# Tuning an antibody against a molybdopterin synthase sulfur carrier

The target is the sulfur carrier subunit of molybdopterin synthase from Calditrichota, a small protein that supplies sulfur for making the molybdenum cofactor.

Target sequence: MKVKLKFFAQLKEAARCSEKEVEMAAGARVADLARLLGEQFPEIDKYLNTVSFAVDNEYATPETPLHEGCEVALIPPISGG

The site spans helix, strand and loop, mixing greasy side chains with charged ones. The binder is an antibody Fv with a heavy chain (HC) and a light chain (LC).

Starting design: VH: EVKLLESGPGLVQPSQTLSLTCTVSGFSLTEYGVSWVRQPPGKGLEWIAAISFYDEKHYNSALKSRLSINRDTSKSQVFLKMNSLQTEDTAIYFCTREDDDDFLDYWGPGTMVTVSS VL: DIQMTQSPPSLSASLGDKVTITCQASQDVFFMLAWYQQKPGKAPRQLIRYISSLLLGTPSRFSGSGSGRDFSFSISNVASEDIASYYCLQEFSDPTFGAGTKLEIK

Modelled complex:
Amino acid sequence: MKVKLKFFAQLKEAARCSEKEVEMAAGARVADLARLLGEQFPEIDKYLNTVSFAVDNEYATPETPLHEGCEVALIPPISGG
Amino acid sequence: EVKLLESGPGLVQPSQTLSLTCTVSGFSLTEYGVSWVRQPPGKGLEWIAAISFYDEKHYNSALKSRLSINRDTSKSQVFLKMNSLQTEDTAIYFCTREDDDDFLDYWGPGTMVTVSS
Amino acid sequence: DIQMTQSPPSLSASLGDKVTITCQASQDVFFMLAWYQQKPGKAPRQLIRYISSLLLGTPSRFSGSGSGRDFSFSISNVASEDIASYYCLQEFSDPTFGAGTKLEIK
Repeated sequence: MKVKLKFFAQLKEAARCSEKEVEMAAGARVADLARLLGEQFPEIDKYLNTVSFAVDNEYATPETPLHEGCEVALIPPISGG
Repeated sequence: EVKLLESGPGLVQPSQTLSLTCTVSGFSLTEYGVSWVRQPPGKGLEWIAAISFYDEKHYNSALKSRLSINRDTSKSQVFLKMNSLQTEDTAIYFCTREDDDDFLDYWGPGTMVTVSS
Repeated sequence: DIQMTQSPPSLSASLGDKVTITCQASQDVFFMLAWYQQKPGKAPRQLIRYISSLLLGTPSRFSGSGSGRDFSFSISNVASEDIASYYCLQEFSDPTFGAGTKLEIK
């Protein structure tokens, strides 16, 4: 199953792209994606504990299922400045 | 001091290609991206294109087939081309710097482009 | 593409009034929303980012609020220097401006 990632702010700098397509197993959830991202993108792993995930423009939980062609945004916390 | 300055032809004819240059100073194009925004006379703001600090290019979907954005980081310049100009492309064209969350924090003064026979 | 519906298209206010401008996004833009001021004949100036965070140099009489898809921008104690057009901008996807609100002082 293909999943489209969207990166913002320091995640874009670390990943050196704003969007990326990744292959996930059927039945994968947000938690499985977070684990895969830490393995495949070690440069962003340190941010993964603080980002929020949104699937198709809605905030998600680790249990949220993914689907073919869904868009997953990695939304970092806002800073005070 | 962060500065952006647009330069362009002023007057162009329909069907020609617009070429705009944004010259920046006070920051590096390897650290910040640049967007182009236009404003037709008496009308609102329209984002048209961007190039990121890592050379990723984005275009307004309605204009994408006519647009090309490029940069030369060693000259601190960003280039916008728009082909097949029409009179509705008459506008002030601004270049503006993208901050770390892509908000547009510094703006050039803009350059007027008139598309007329 | 995300559409930003900005209201009203124009406002007329007396000095000292409080005015409010709204923007509604066609989808959730989370906190990726900013407000810009454009005085006649000038380039736009960013006043607010992240919905409510005032940039350095933005007077405290300006404020922003909202979440998700629905956002508001307010000016308390409107002054003559506030004569301008105001725009919201979303940055969750490729940027989209609201249509703008022209503020006049009567």

Numbering runs sequentially along each chain, and residues without an HC or LC label belong to the target. At the outset, the HC meets K12, E13 and the R16–S18 loop, while the LC covers a largely hydrophobic surface including F8, A54, Y59, A73, I75 and I78.

Every structure and verdict on binding here is computed, and none has been checked by experiment. Each candidate is built on the best design so far, the incumbent, and compared with it.

## 1. HC E56→Y and LC F92→D

Predicted binding is much weaker with this pair. In the incumbent, HC E56 hydrogen bonds to S18, including its backbone, and rests against C17. LC F92 lies against F8 and A73, with a backbone hydrogen bond to K6. The candidate has no reliable docked position. Losing the polar contacts or putting a charge against a greasy patch could each be responsible.

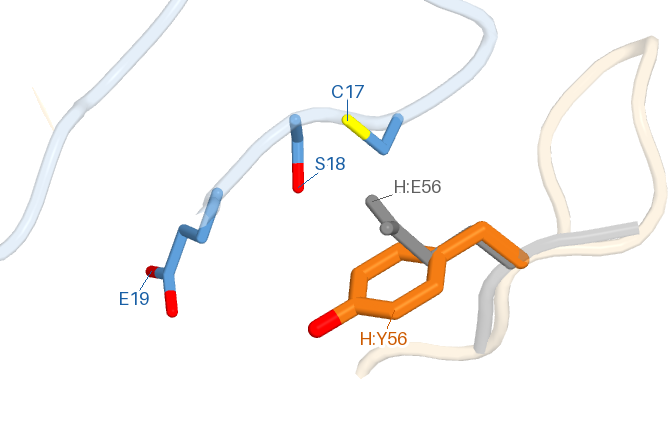
HC E56→Y near target C17, S18 and E19, overlaid on the earlier design's pose, with the old side chain gray, the new one orange and target residues blue. Throughout, dashed lines are the polar contacts of just the one model drawn; the text follows the consensus of the predictions, so the two can differ.

## 2. LC Y50→F

This mutation is predicted to be harmless, with no real gain. Either ring sits against I78, suggesting that the hydroxyl contributes little. HC D102 picks up a hydrogen bond to the A9 backbone, but the starting design remains the incumbent.

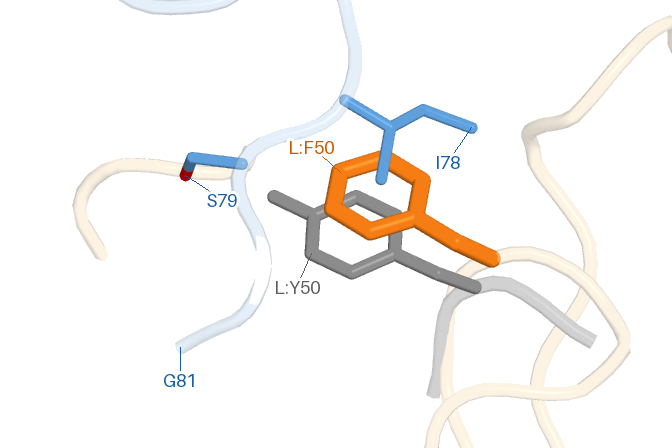
LC Y50→F beside target I78, S79 and G81.

## 3. LC F30→Y

Adding this hydroxyl is predicted to be harmful. The ring keeps its contacts with A54, N57, Y59 and I75, and the tyrosine adds hydrogen bonds to the backbone of N57 and E58. One possible reason for the loss is that a hydroxyl must shed water to enter an interface, and its new bonds may not repay that cost. The mutation is dropped.

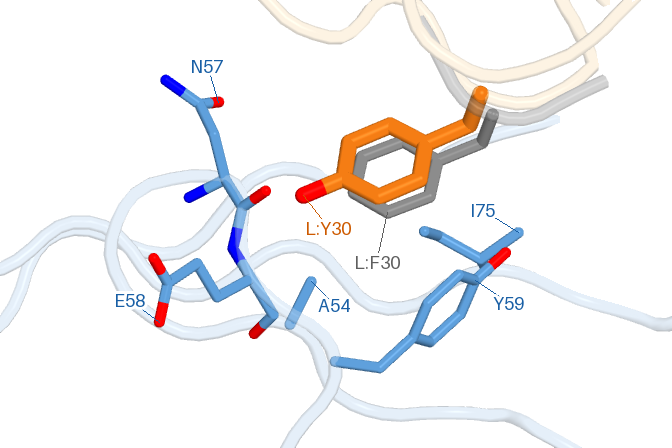
LC F30→Y among target A54, N57, E58, Y59 and I75.

## 4. HC F53→Y and HC Y54→W

Together, these leave predicted binding about the same. HC Y53 keeps the old ring's contact with E13 and adds a hydrogen bond to it. HC W54 still covers R16 and C17 but also reaches K12, while LC F31 gains contact with P76. This edge seems to accommodate other aromatics without rewarding them, and the incumbent stays.

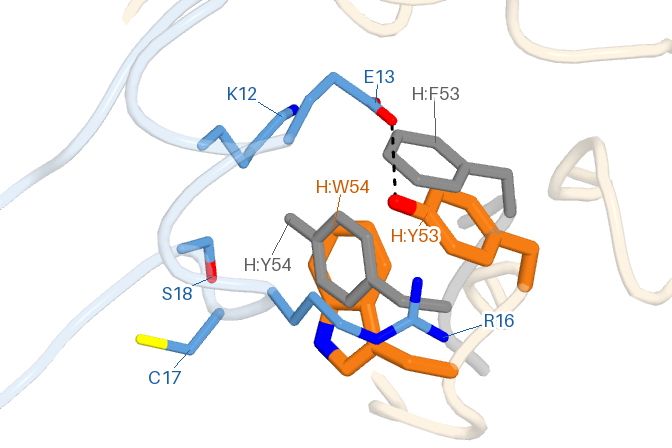
HC F53→Y and HC Y54→W with target K12, E13, R16, C17 and S18.

## 5. LC M32→F

Predicted binding becomes much stronger. The methionine lies against F8 alone, whereas the phenylalanine touches both F8 and I75. A broad, rigid ring probably fills the space between these hydrophobic side chains better than a slender, flexible chain does. This candidate becomes the incumbent.

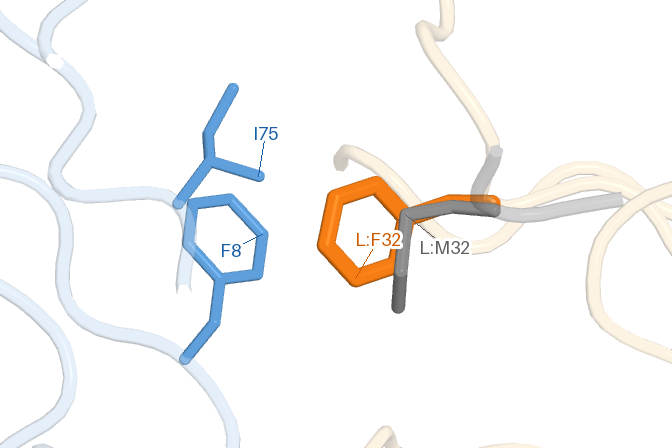
LC M32→F next to target F8 and I75.

## 6. HC E56→L and LC F92→K

The combination is predicted to be very harmful, and the model cannot place the antibody with confidence. Leucine has no polar group to replace the hydrogen bonds from HC E56 to S18, and lysine brings a charge to where LC F92 covers F8 and A73. As in candidate 1, the two effects cannot be separated. Neither mutation is kept.

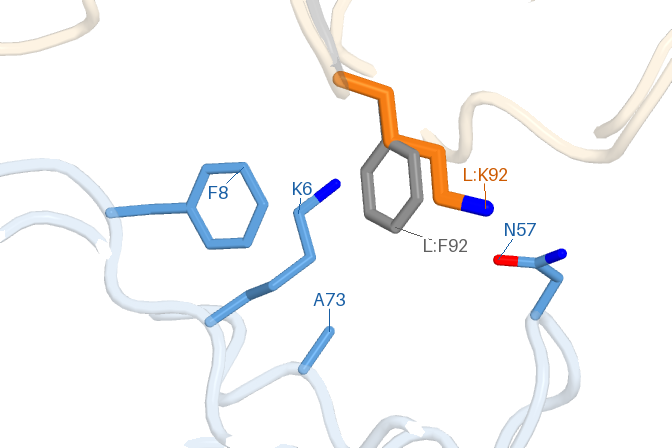
LC F92→K, overlaid on the earlier design's pose, near target K6, F8, N57 and A73.

## 7. HC D100→F

Here predicted binding hardly moves. The aspartate sits close to E13, another negative charge, and the phenylalanine removes that pairing while settling against A9 and E13. The lack of benefit suggests that any repulsion is mild, perhaps because water screens it. The incumbent keeps its aspartate.

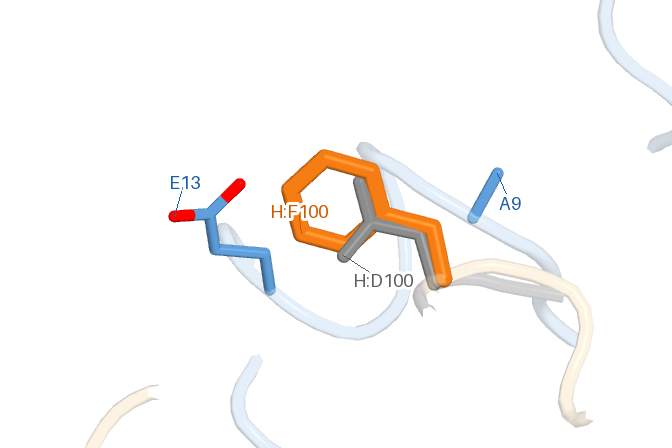
HC D100→F beside target A9 and E13.

## 8. HC F53→I and HC D101→Y

This candidate's predicted binding is far weaker. HC F53 rests on E13 and R16 in the incumbent, but isoleucine makes no lasting contact. HC D101 only grazes A9, while tyrosine lies against A9 and P76 and hydrogen bonds to the P77 backbone. Elsewhere, HC Y54 gains a hydrogen bond to the K12 backbone and LC Q27 leans on N57.

The lost ring is a plausible culprit, although the new tyrosine could also be a poor fit. Both mutations are discarded.

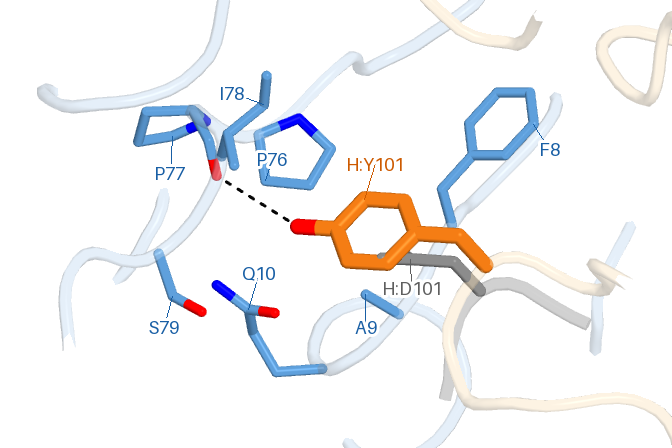
HC D101→Y near target A9, P76 and P77.

## 9. HC D102→E and LC F30→V

These two are predicted to be highly harmful, and no dependable binding arrangement emerges. HC D102 forms a salt bridge with K12, and glutamate retains the charge but carries it farther out. Valine is probably too small to span A54, N57, Y59 and I75 as LC F30 does. Either could unsettle the interface, and the incumbent stands.

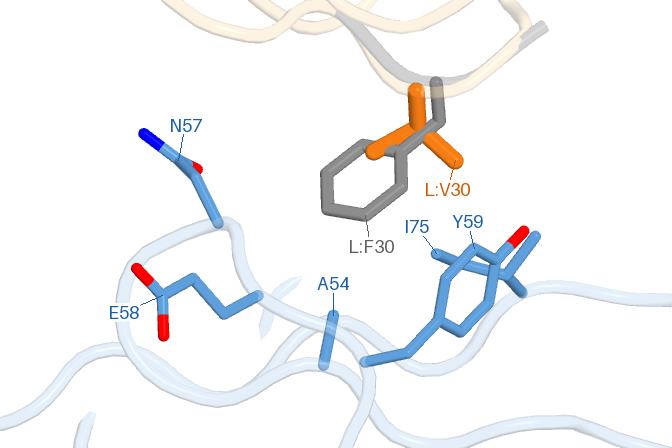
LC F30→V with target A54, N57, Y59 and I75.

## 10. HC Y54→F and LC D28→Y

Predicted binding is weaker for this pair. HC F54 keeps the contacts with R16 and C17 and adds K12, but gives up the tyrosine's hydrogen bond to the S18 backbone. LC D28 only brushes N57, and its bulkier replacement merely skims N57 and Y59. The contacts do not reveal which mutation is at fault, and the pair is set aside.

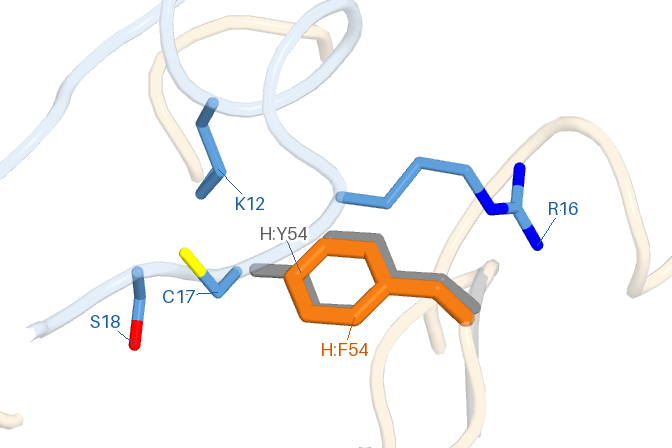
HC Y54→F against target K12, R16, C17 and S18.

## 11. LC Q27→T and LC F32→I

With these mutations, predicted binding is much weaker. The shorter threonine loses the hydrogen bond that LC Q27 makes to N57. Isoleucine still meets F8 but no longer reaches I75, giving up the contact gained in candidate 5. Both losses may matter, and a new contact between LC F92 and N57 does not make up for them. The incumbent is unchanged.

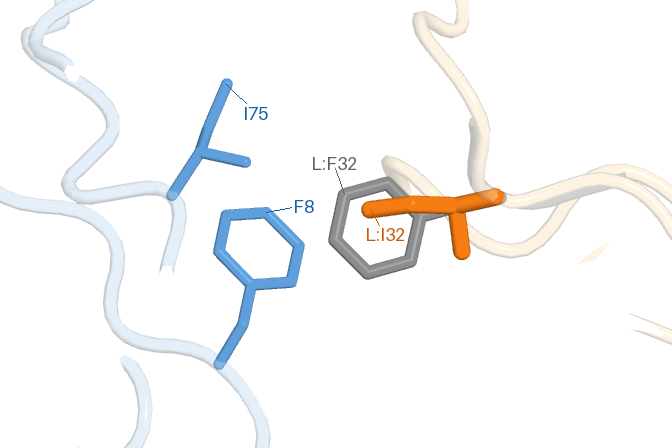
LC F32→I beside target F8 and I75.

## 12. HC Y54→F and LC E91→I

This pairing is predicted to be helpful. HC F54 again trades the S18 backbone hydrogen bond for contact with K12, alongside R16 and C17. LC I91, like the glutamate before it, only grazes F8, and the hydrogen bond from LC Q27 to N57 disappears.

Removing a charge beside the hydrophobic F8 may be the advantage. Comparison with candidate 10 shows that the accompanying mutation matters, but HC Y54→F is never tested alone. Both mutations enter the new incumbent.

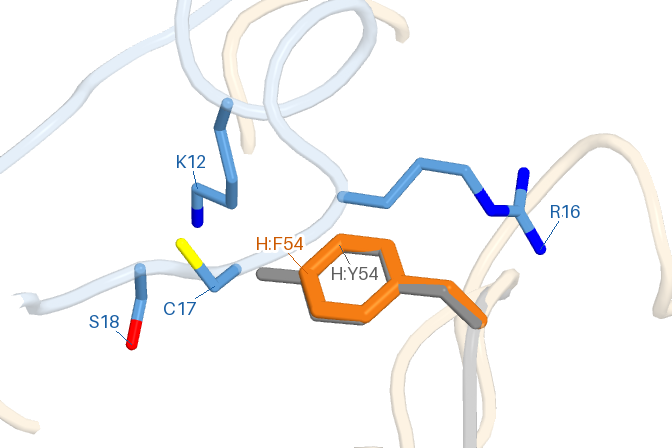
HC Y54→F alongside target K12, R16, C17 and S18.

## 13. HC E56→K and LC F92→K

The two lysines are predicted to be very harmful, leaving the antibody without a trustworthy placement. One reverses the charge that HC E56 presents to S18. The other removes the LC F92 ring from F8 and A73 and puts a positive charge near K6. Once more these positions change together, so their shares of the damage are unknown. Neither lysine is retained.

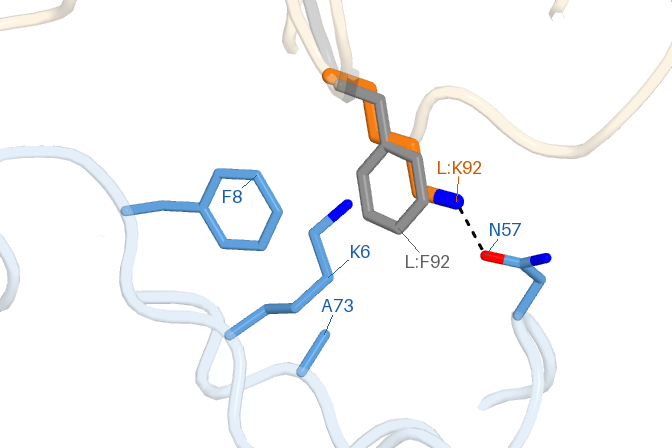
LC F92→K near target K6, F8, N57 and A73.

## 14. LC F32→L

Leucine makes predicted binding weaker. It keeps the contact with F8 and loses I75, even as hydrogen bonds appear from HC D102 to the A9 backbone and from LC Q27 to N57. Methionine, isoleucine and leucine all miss I75 from this position, so the ring's reach seems to matter beyond simple greasiness. Phenylalanine stays.

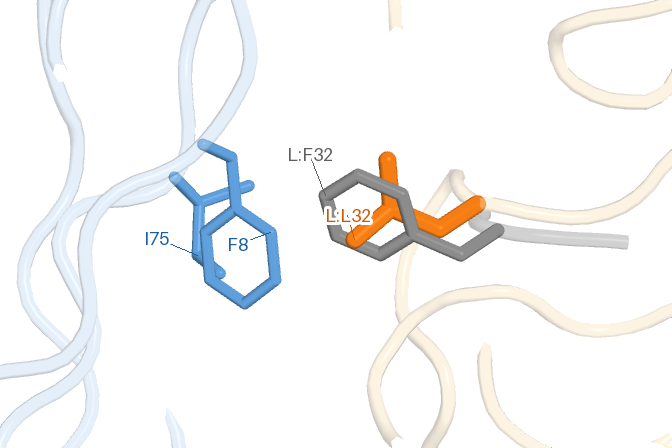
LC F32→L with target F8 and I75.

## 15. LC F30→Y and LC S93→E

Predicted binding is far weaker with this combination. LC Y30 preserves the ring contacts with A54, N57, Y59 and I75 and hydrogen bonds to the N57 backbone. LC E93 forms a salt bridge with K6, which the serine hardly reaches. These gains do not explain the result. Candidate 3 casts suspicion on the tyrosine, but the glutamate may contribute too, and both are left behind.

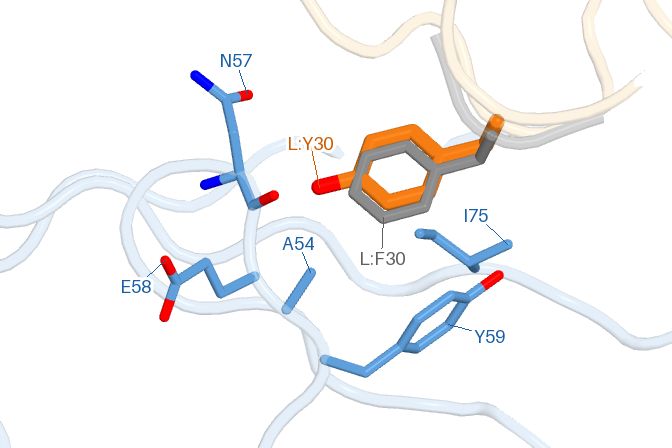
LC F30→Y amid target A54, N57, E58, Y59 and I75.

## 16. LC F31→H and LC S53→Q

These mutations are predicted to be helpful together. LC F31 touches I75 and I78 in the incumbent, and histidine retains only I78. LC S53 has no stable contact, while the longer glutamine just brushes I78. A more polar ring may suit the rim of the hydrophobic patch, but the contacts offer no clear explanation, and neither mutation can be credited separately. Both are kept.

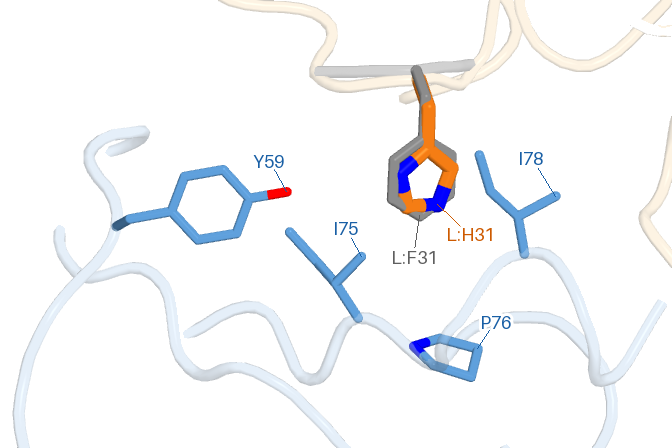
LC F31→H near target Y59, I75, P76 and I78.

## What this target wants

Candidate 16 is the best design overall, with a confidently modelled interface and much stronger predicted binding than the start. It carries HC Y54→F together with LC F31→H, M32→F, S53→Q and E91→I.

Final design: VH: EVKLLESGPGLVQPSQTLSLTCTVSGFSLTEYGVSWVRQPPGKGLEWIAAISFFDEKHYNSALKSRLSINRDTSKSQVFLKMNSLQTEDTAIYFCTREDDDDFLDYWGPGTMVTVSS VL: DIQMTQSPPSLSASLGDKVTITCQASQDVFHFLAWYQQKPGKAPRQLIRYISQLLLGTPSRFSGSGSGRDFSFSISNVASEDIASYYCLQIFSDPTFGAGTKLEIK

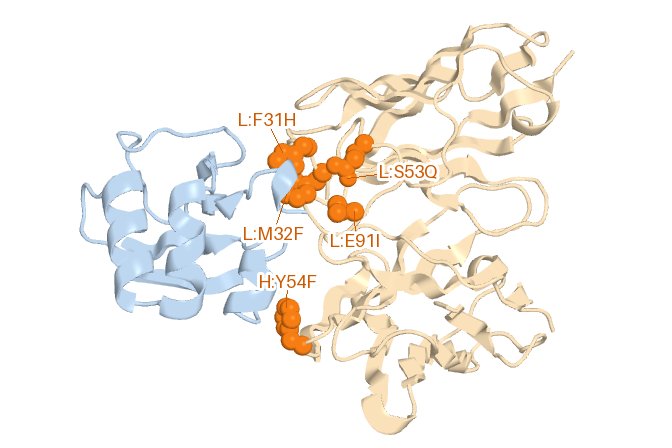
The final complex, with the target pale blue, the binder pale orange and side chains that differ from the start shown as orange spheres.

The predictions favor aromatic rings over the target's hydrophobic face. The clearest case is LC F32, which spans F8 and I75. LC F30 covers A54, N57, Y59 and I75, and does better without a hydroxyl. LC F92 covers F8 and A73, although its importance is inferred only from paired mutations. Beside I78, LC position 50 accepts tyrosine or phenylalanine. LC H31 and Q53 are favored as a pair, as are LC I91 and HC F54.

On the charged side, the favored designs keep aromatics at HC positions 53 and 54, against E13 and against K12, R16 and C17 respectively. They also keep HC E56 hydrogen bonded to S18 and HC D102 paired with K12, though neither acid is tested alone.

The predictions argue against aliphatic residues at LC position 32, tyrosine at LC position 30, and replacing HC E56 while putting a charge at LC position 92. Extra hydrogen bonds and salt bridges are no guarantee of progress here, and the largest predicted gain comes from a ring that reaches across neighboring hydrophobic side chains.